Engineer: The target is glutathione peroxidase from Rheinheimera.

Target sequence: MNDTVKNDTARPELPDRLSVNPRSKHYVAAIFEHDIGIKLNGKERFDVEEYCISEGWVKVAAAKALDRRGQPLLMTLKGTVEAFYR

Starting minibinder: QSPRAAIWRRLHELLAARSPEDRRRIERLRRRGGPEPRVSIHQMQAALAVMRALARGASEETIDRAARRLRRVEPDAIGFIEYLHSLLRDAQ

In silico complex, binder last:
Amino acid sequence: MNDTVKNDTARPELPDRLSVNPRSKHYVAAIFEHDIGIKLNGKERFDVEEYCISEGWVKVAAAKALDRRGQPLLMTLKGTVEAFYR
Amino acid sequence: QSPRAAIWRRLHELLAARSPEDRRRIERLRRRGGPEPRVSIHQMQAALAVMRALARGASEETIDRAARRLRRVEPDAIGFIEYLHSLLRDAQ
């Protein structure tokens, strides 16, 4: 497939841990050039801010749990984590 | 002034807030001092897709498709992209 496509960029291997925060050491800019999905316990989630497959967790913003300053708290949800390219 | 300014104006046209509530939300995102907005991987991918399409001069259809995807996960798309652009620049 790739022999004839001049500008096709190889998709990097999905990392064990990925953060959306550009200041995090787990931020991998090349991954965000692609469209990926994340499942927790077999169900896809769209609110994940960070995941770790080997440790089995995702971080998501709490929908209703705010601190006194009104900022959403991050929650760690444990389970079987899968990441995949669409 | 610059080609990037024209691209950002076009982004505003494609993603523009249609209500006073959306305008206030966008304005709040542009201000400093408020709570930092939460960003999901899905939102980041959608926003970066729009930014890449604009930077590469992609077709209007491609930009529109990316913009519609972003609005589904972040209604304040313009302000969100401006926030992310600033965040990514500062994190370098």

Analyst: Every structure and binding outcome here comes from computation, not from measurement.

Engineer: The first step swaps the binder's R to S at position 38, V to G at 39, I to F at 41 and L to F at 48. R38 forms a salt bridge with target E49, V39 touches target V20, and I41 and L48 share target F32. Is binding expected to rise or fall?

Analyst: Fall, most likely. No reliable pose emerges. Losing the charge pair or crowding I41's hydrophobic site could explain it.

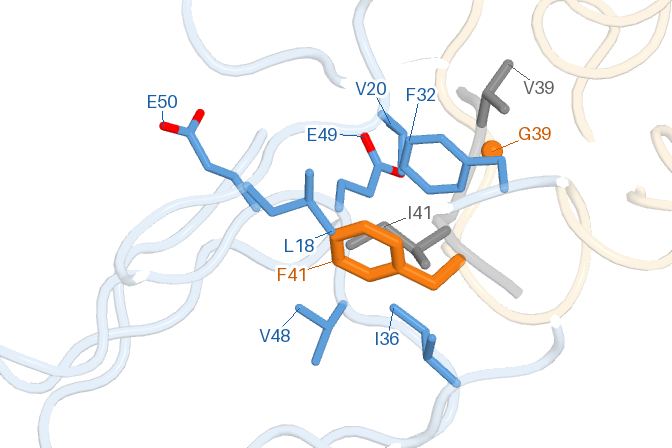
Binder I to F at 41 and V to G at 39 near target V20, F32 and V48, with old side chains gray, new ones orange and target residues blue. Dashes in these pictures mark polar contacts in a single prediction; the text goes by what most predictions agree on, which may be fewer bonds.

Engineer: Next are R to L at position 38, Q to D at 45, L to I at 48 and R to Q at 52. Binder Q45 and R52 hydrogen-bond to the target backbone between F32 and I36. Which way does this push modelled binding?

Analyst: Sharply downward, in the prediction, with no dependable pose. Several polar links may be lost together.

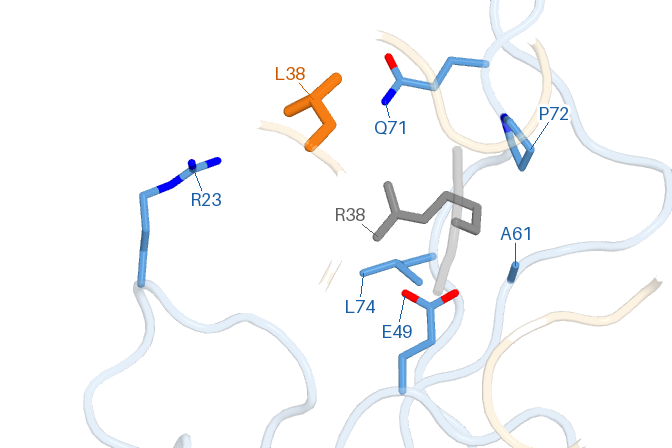
Binder R to L at 38, overlaid on the earlier pose, near target E49, P72 and L74.

Engineer: What do R to H at position 38 and M to L at 44 do? Binder M44 rests against target V20 and F32.

Analyst: They weaken predicted binding, and the pose is uncertain. Histidine, shorter and mostly neutral, probably pairs poorly with target E49, though the leucine could also contribute.

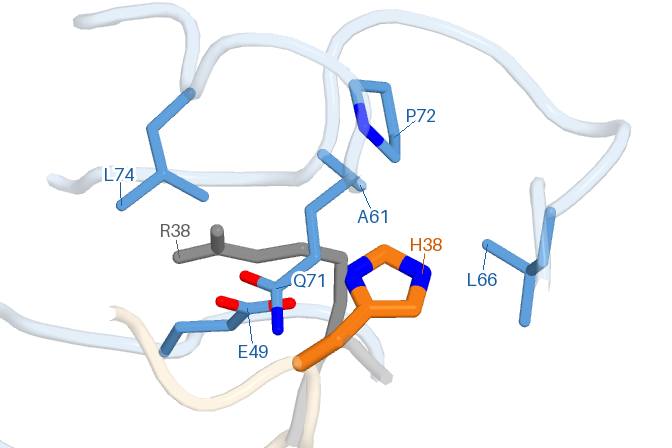
Binder R to H at 38 near target E49, A61 and L74.

Engineer: Binder H42 lies against target F46. Would H to Q at position 42 be expected to raise or lower binding?

Analyst: Neither; it is predicted to stay about the same. Glutamine also meets F46, so the ring seems dispensable. The starting design stays.

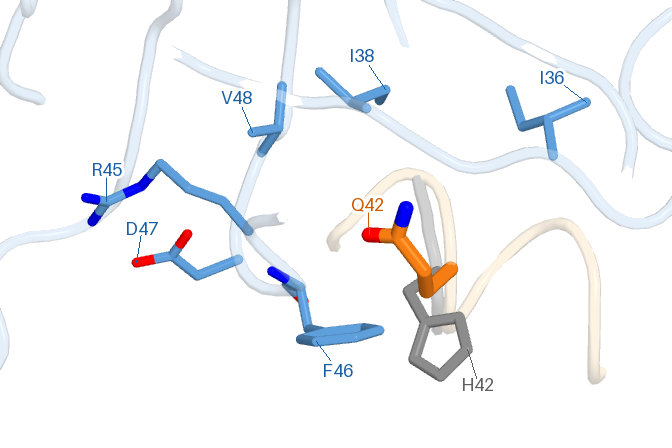
Binder H to Q at 42 near target F46 and I36.

Engineer: Now P to K at position 35 and I to R at 41. Binder P35 touches target Q71, while I41 nestles among target L18, F32, I36, I38 and V48. Where does predicted binding go?

Analyst: Far downward, as modelled, with no trustworthy pose. Burying a charge among those hydrophobic residues is a likely cost, though the swaps aren't separated.

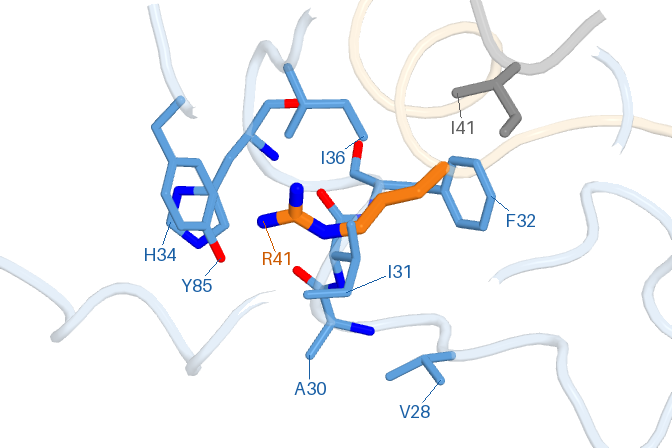
Binder I to R at 41, overlaid on the earlier pose, near target F32, H34 and I36.

Engineer: What about E to K at position 36, V to R at 39, R to E at 69 and L to P at 87? In order, the old residues graze target Q71, touch V20, pair with D35 and touch P22.

Analyst: Predicted binding weakens. Binder K36 settles against target Q71, but the other positions loosen or lose contact, and binder R38 loses its salt bridge. Glutamate may repel target D35, and proline may disrupt its helix.

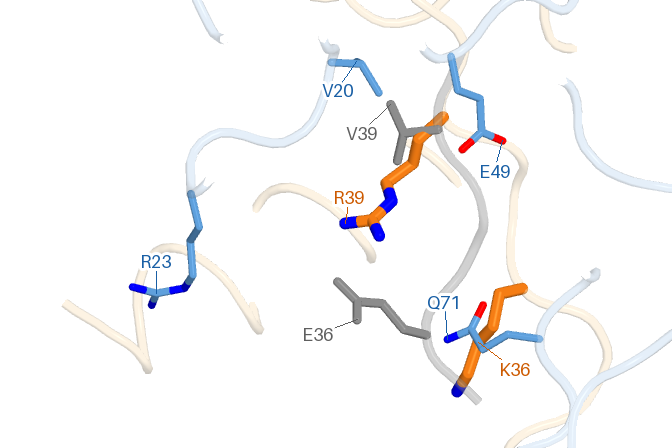
Binder V to R at 39 and E to K at 36 near target V20, E49 and Q71.

Engineer: Take R to E at position 38, S to A at 40, H to R at 42 and A to S at 91, which contact target E49, D47, F46 and P22 respectively. Would these swaps be expected to raise or lower binding?

Analyst: Lower it a great deal, most likely. The pose is unresolved, but putting glutamate opposite target E49 could turn attraction into repulsion.

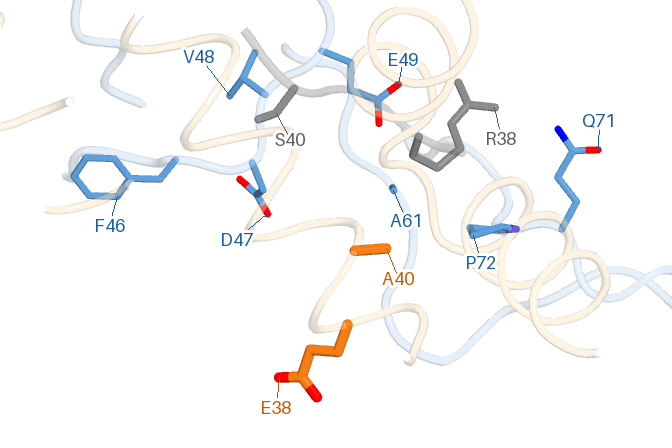
Binder R to E at 38 and S to A at 40, overlaid on the earlier pose, near target D47 and E49.

Engineer: In which direction do M to W at position 44 and L to I at 88 push computed binding? The methionine touches target V20 and F32, the leucine target P22.

Analyst: Downward, by prediction, without a credible pose. Tryptophan may be too bulky where flexible methionine fits, although either swap could be responsible.

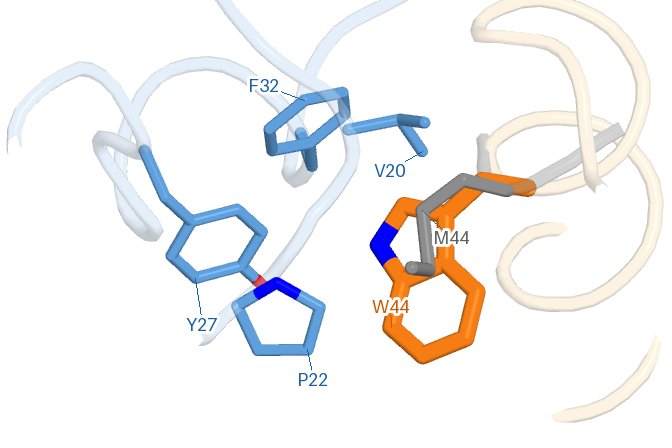
Binder M to W at 44 near target V20, Y27 and F32.

Engineer: Next come R to E at position 9, E to P at 36, Q to R at 45 and E to M at 74. Binder R9 and E74 have no steady contact, E36 grazes target Q71, and Q45 bonds to the backbone of target H34 and I36. What happens?

Analyst: Predicted binding strengthens, and all four carry forward. Binder P36 makes a backbone hydrogen bond with target Q71. Binder R45 keeps the bond to target H34 and lies against acidic D35, while binder R38 gains a bond to target P72's backbone. Binder L88 and A91 leave target P22. Proline may steady the loop and arginine may suit the nearby charge, but credit can't be divided.

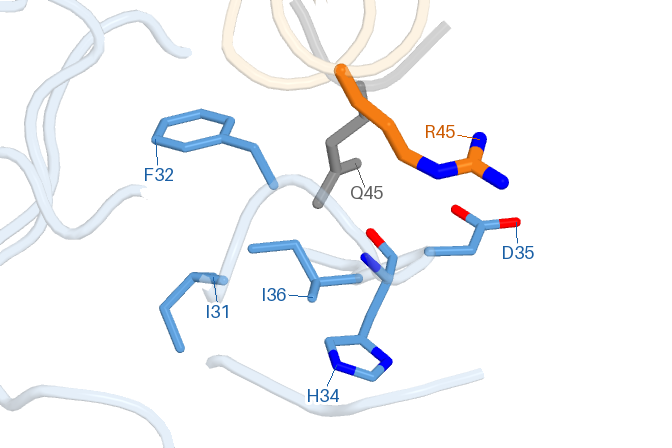
Binder Q to R at 45 near target H34 and D35.

Engineer: Relative to the best design so far, would R to L at position 38 alone be expected to raise or lower binding? That loop arginine engages target E49, A61, P72 and L74.

Analyst: Lower it greatly, most likely, leaving no convincing pose. Leucine's side chain offers neither the salt bridge nor the hydrogen bond, which suggests hydrophobic contact isn't enough here.

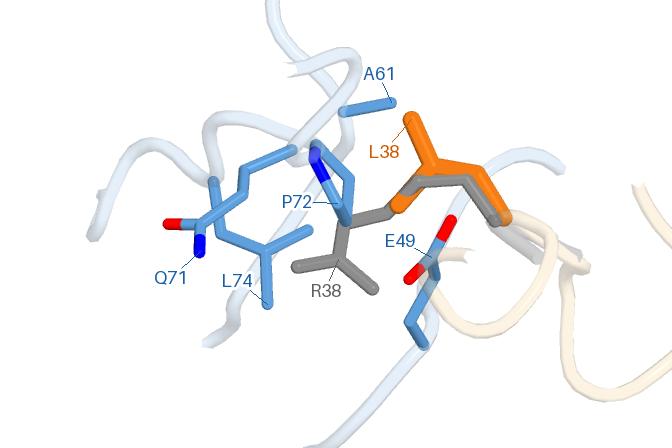
Binder R to L at 38 near target E49, P72 and L74.

Engineer: Now H to Q at position 42 with G to L at 79. Binder H42 only brushes target F46 here, and G79 has no lasting contact. Which way does predicted binding move?

Analyst: Upward, as computed, and both are kept. Binder Q42 rests on target F46, and binder M44 reaches target Y27. Leucine may stabilize its helix better than glycine. The glutamine swap was neutral earlier, but in another background, so its share is unclear.

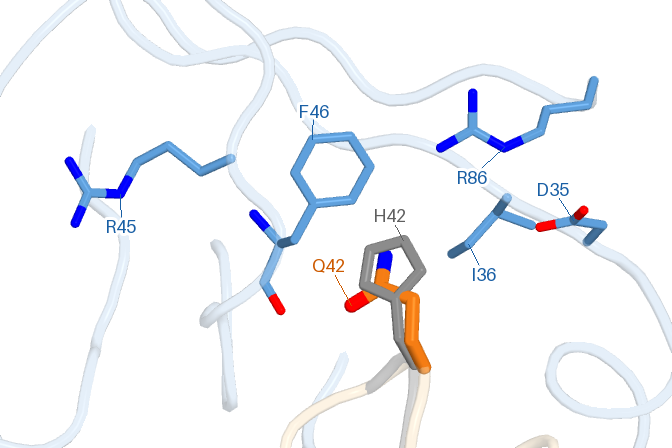
Binder H to Q at 42 near target I36 and F46.

Engineer: What do R to E at position 32, M to V at 44, R to K at 52 and Y to S at 83 do? In order, the old residues bond to target R69's backbone, cover V20, Y27 and F32, touch E33, and skim P22 and R23.

Analyst: They weaken predicted binding severely, and no pose is reliable. Among several possible causes, valine is short for that hydrophobic patch and less suited to a helix.

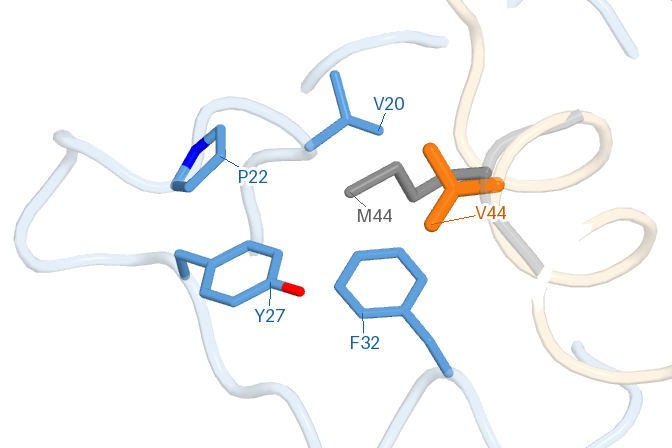
Binder M to V at 44 near target V20, Y27 and F32.

Engineer: Binder L87 touches target P22. Is L to A at position 87 predicted to raise or lower binding?

Analyst: Probably neither. Alanine loses the contact at little predicted cost, suggesting it is peripheral. Leucine stays.

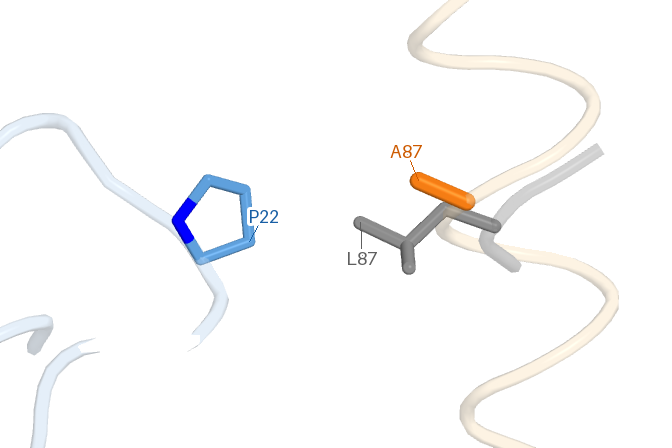
Binder L to A at 87 near target P22.

Engineer: Binder I78 has no stable target contact. Where does I to P at position 78 push predicted binding?

Analyst: Downward, in the model. Proline makes no contact either, yet binder M44 loses target Y27, and binder R45 loses a salt bridge it had with target D35. Proline may distort its helix and unsettle the interface indirectly.

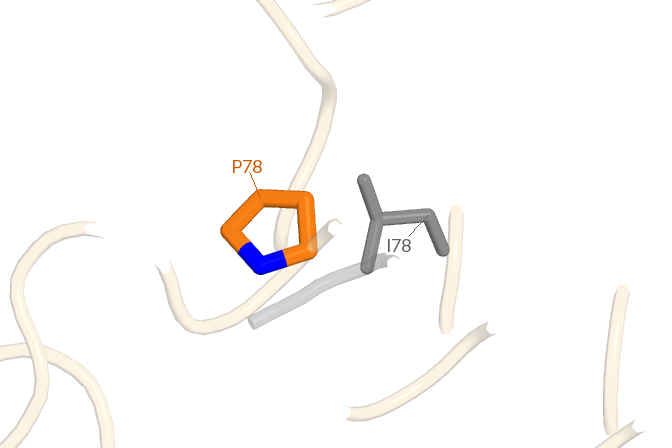
Binder I to P at 78, with no target residue close enough to draw.

Engineer: Consider P to G at position 36, R to Y at 45, Y to R at 83 and L to D at 84. Binder R45 holds target H34 and D35, while the others graze target Q71 or P22. What is the effect?

Analyst: Predicted binding weakens greatly, and the pose shifts. Tyrosine lies along target E33 to D35 without arginine's polar bonds, and the other new residues make no steady contact. Lost charge pairing, a looser loop and a destabilized helix could all contribute.

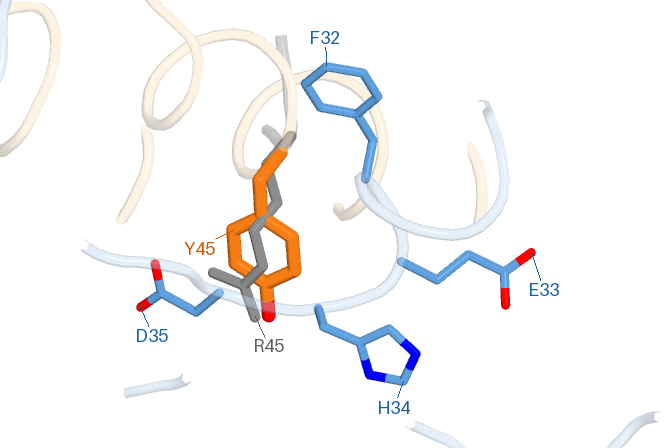
Binder R to Y at 45 near target E33, H34 and D35.

Engineer: Binder R52 leans on target E33. Would R to A at position 52 be expected to raise or lower binding?

Analyst: Lower it, most likely. Alanine loses that contact, and binder R45 loses its bond to target H34. A long, positive side chain probably helps seat this helix against the acidic stretch.

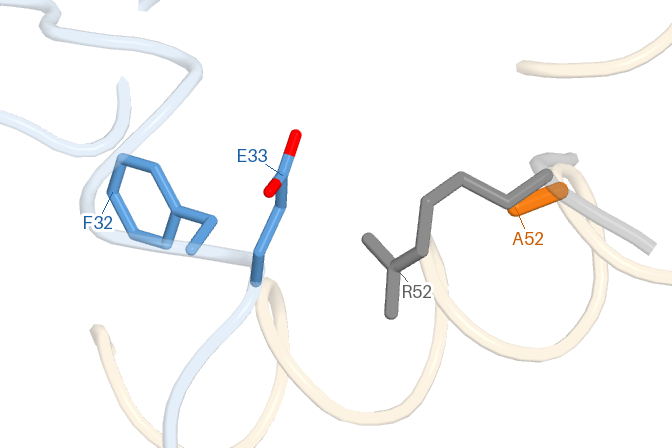
Binder R to A at 52 near target F32 and E33.

Engineer: Which way does R to S at position 38 push modelled binding on its own? The arginine still pairs with target E49, bonds to P72 and touches L74.

Analyst: Steeply downward, by prediction. Serine hydrogen-bonds to target E49 and touches P72, but that apparently can't replace arginine's charge and reach.

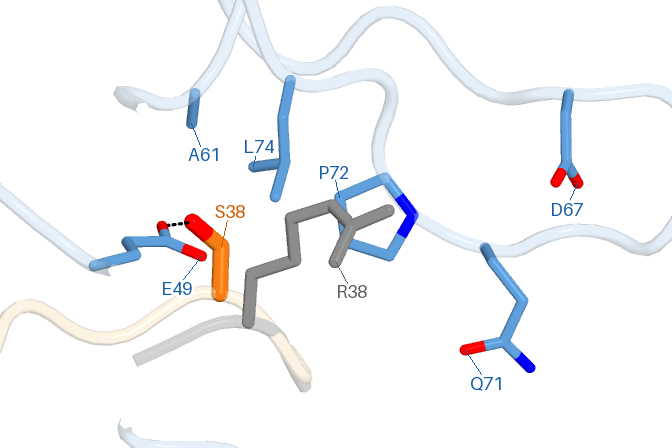
Binder R to S at 38 near target E49 and P72.

Engineer: Binder H12, in the first helix, has no steady target contact. What does H to M at position 12 do?

Analyst: It strengthens predicted binding and is kept. Methionine also stays off the target, though binder Y83 now rests on target P22. The contacts don't really explain the gain.

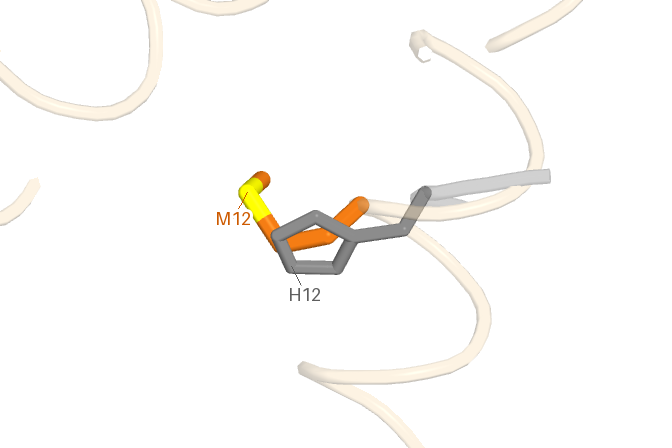
Binder H to M at 12, with no target residue close enough to draw.

Engineer: Which design comes out best overall?

Analyst: The one carrying E9, M12, P36, Q42, R45, M74 and L79. It is predicted to bind far better than the start, with a confidently modelled interface.

Its sequence: QSPRAAIWERLMELLAARSPEDRRRIERLRRRGGPPPRVSIQQMRAALAVMRALARGASEETIDRAARRLRRVMPDAILFIEYLHSLLRDAQ

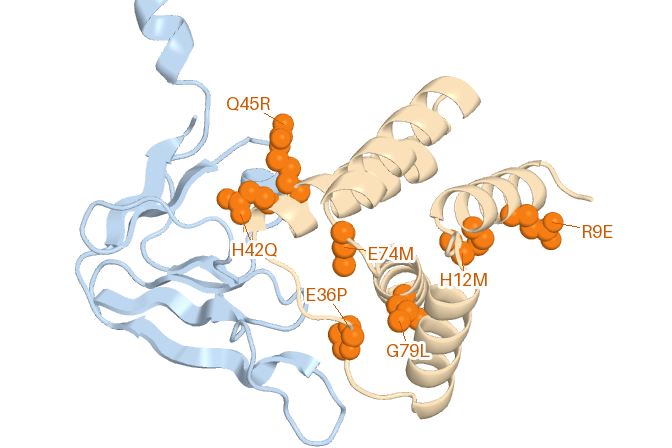
The whole final complex, with the target pale blue, the binder pale orange and side chains that differ from the start as orange spheres.

Engineer: What does this target want from a binder?

Analyst: The predictions favor a hydrophobic center flanked by arginines. Binder I41 fills the site formed by target V20, F32, I36, I38, V48 and Y51, and shares a backbone hydrogen bond with V48. Binder V39, M44 and L48 extend that cover over target V20 and F32, though these central positions change only alongside others.

The clearest preference is arginine at binder position 38, for target E49 and the P72 backbone. Arginines at binder positions 45 and 52 suit the target's E33 to D35 stretch. Binder P36 and Q42 add hydrogen bonds to target Q71 and I36, while binder position 87 tolerates alanine.

The predictions argue against replacing binder R38, trimming R52 to alanine or putting proline in the last helix. Less certainly, they disfavor charge or extra bulk at position 41, and branched or bulky replacements for M44.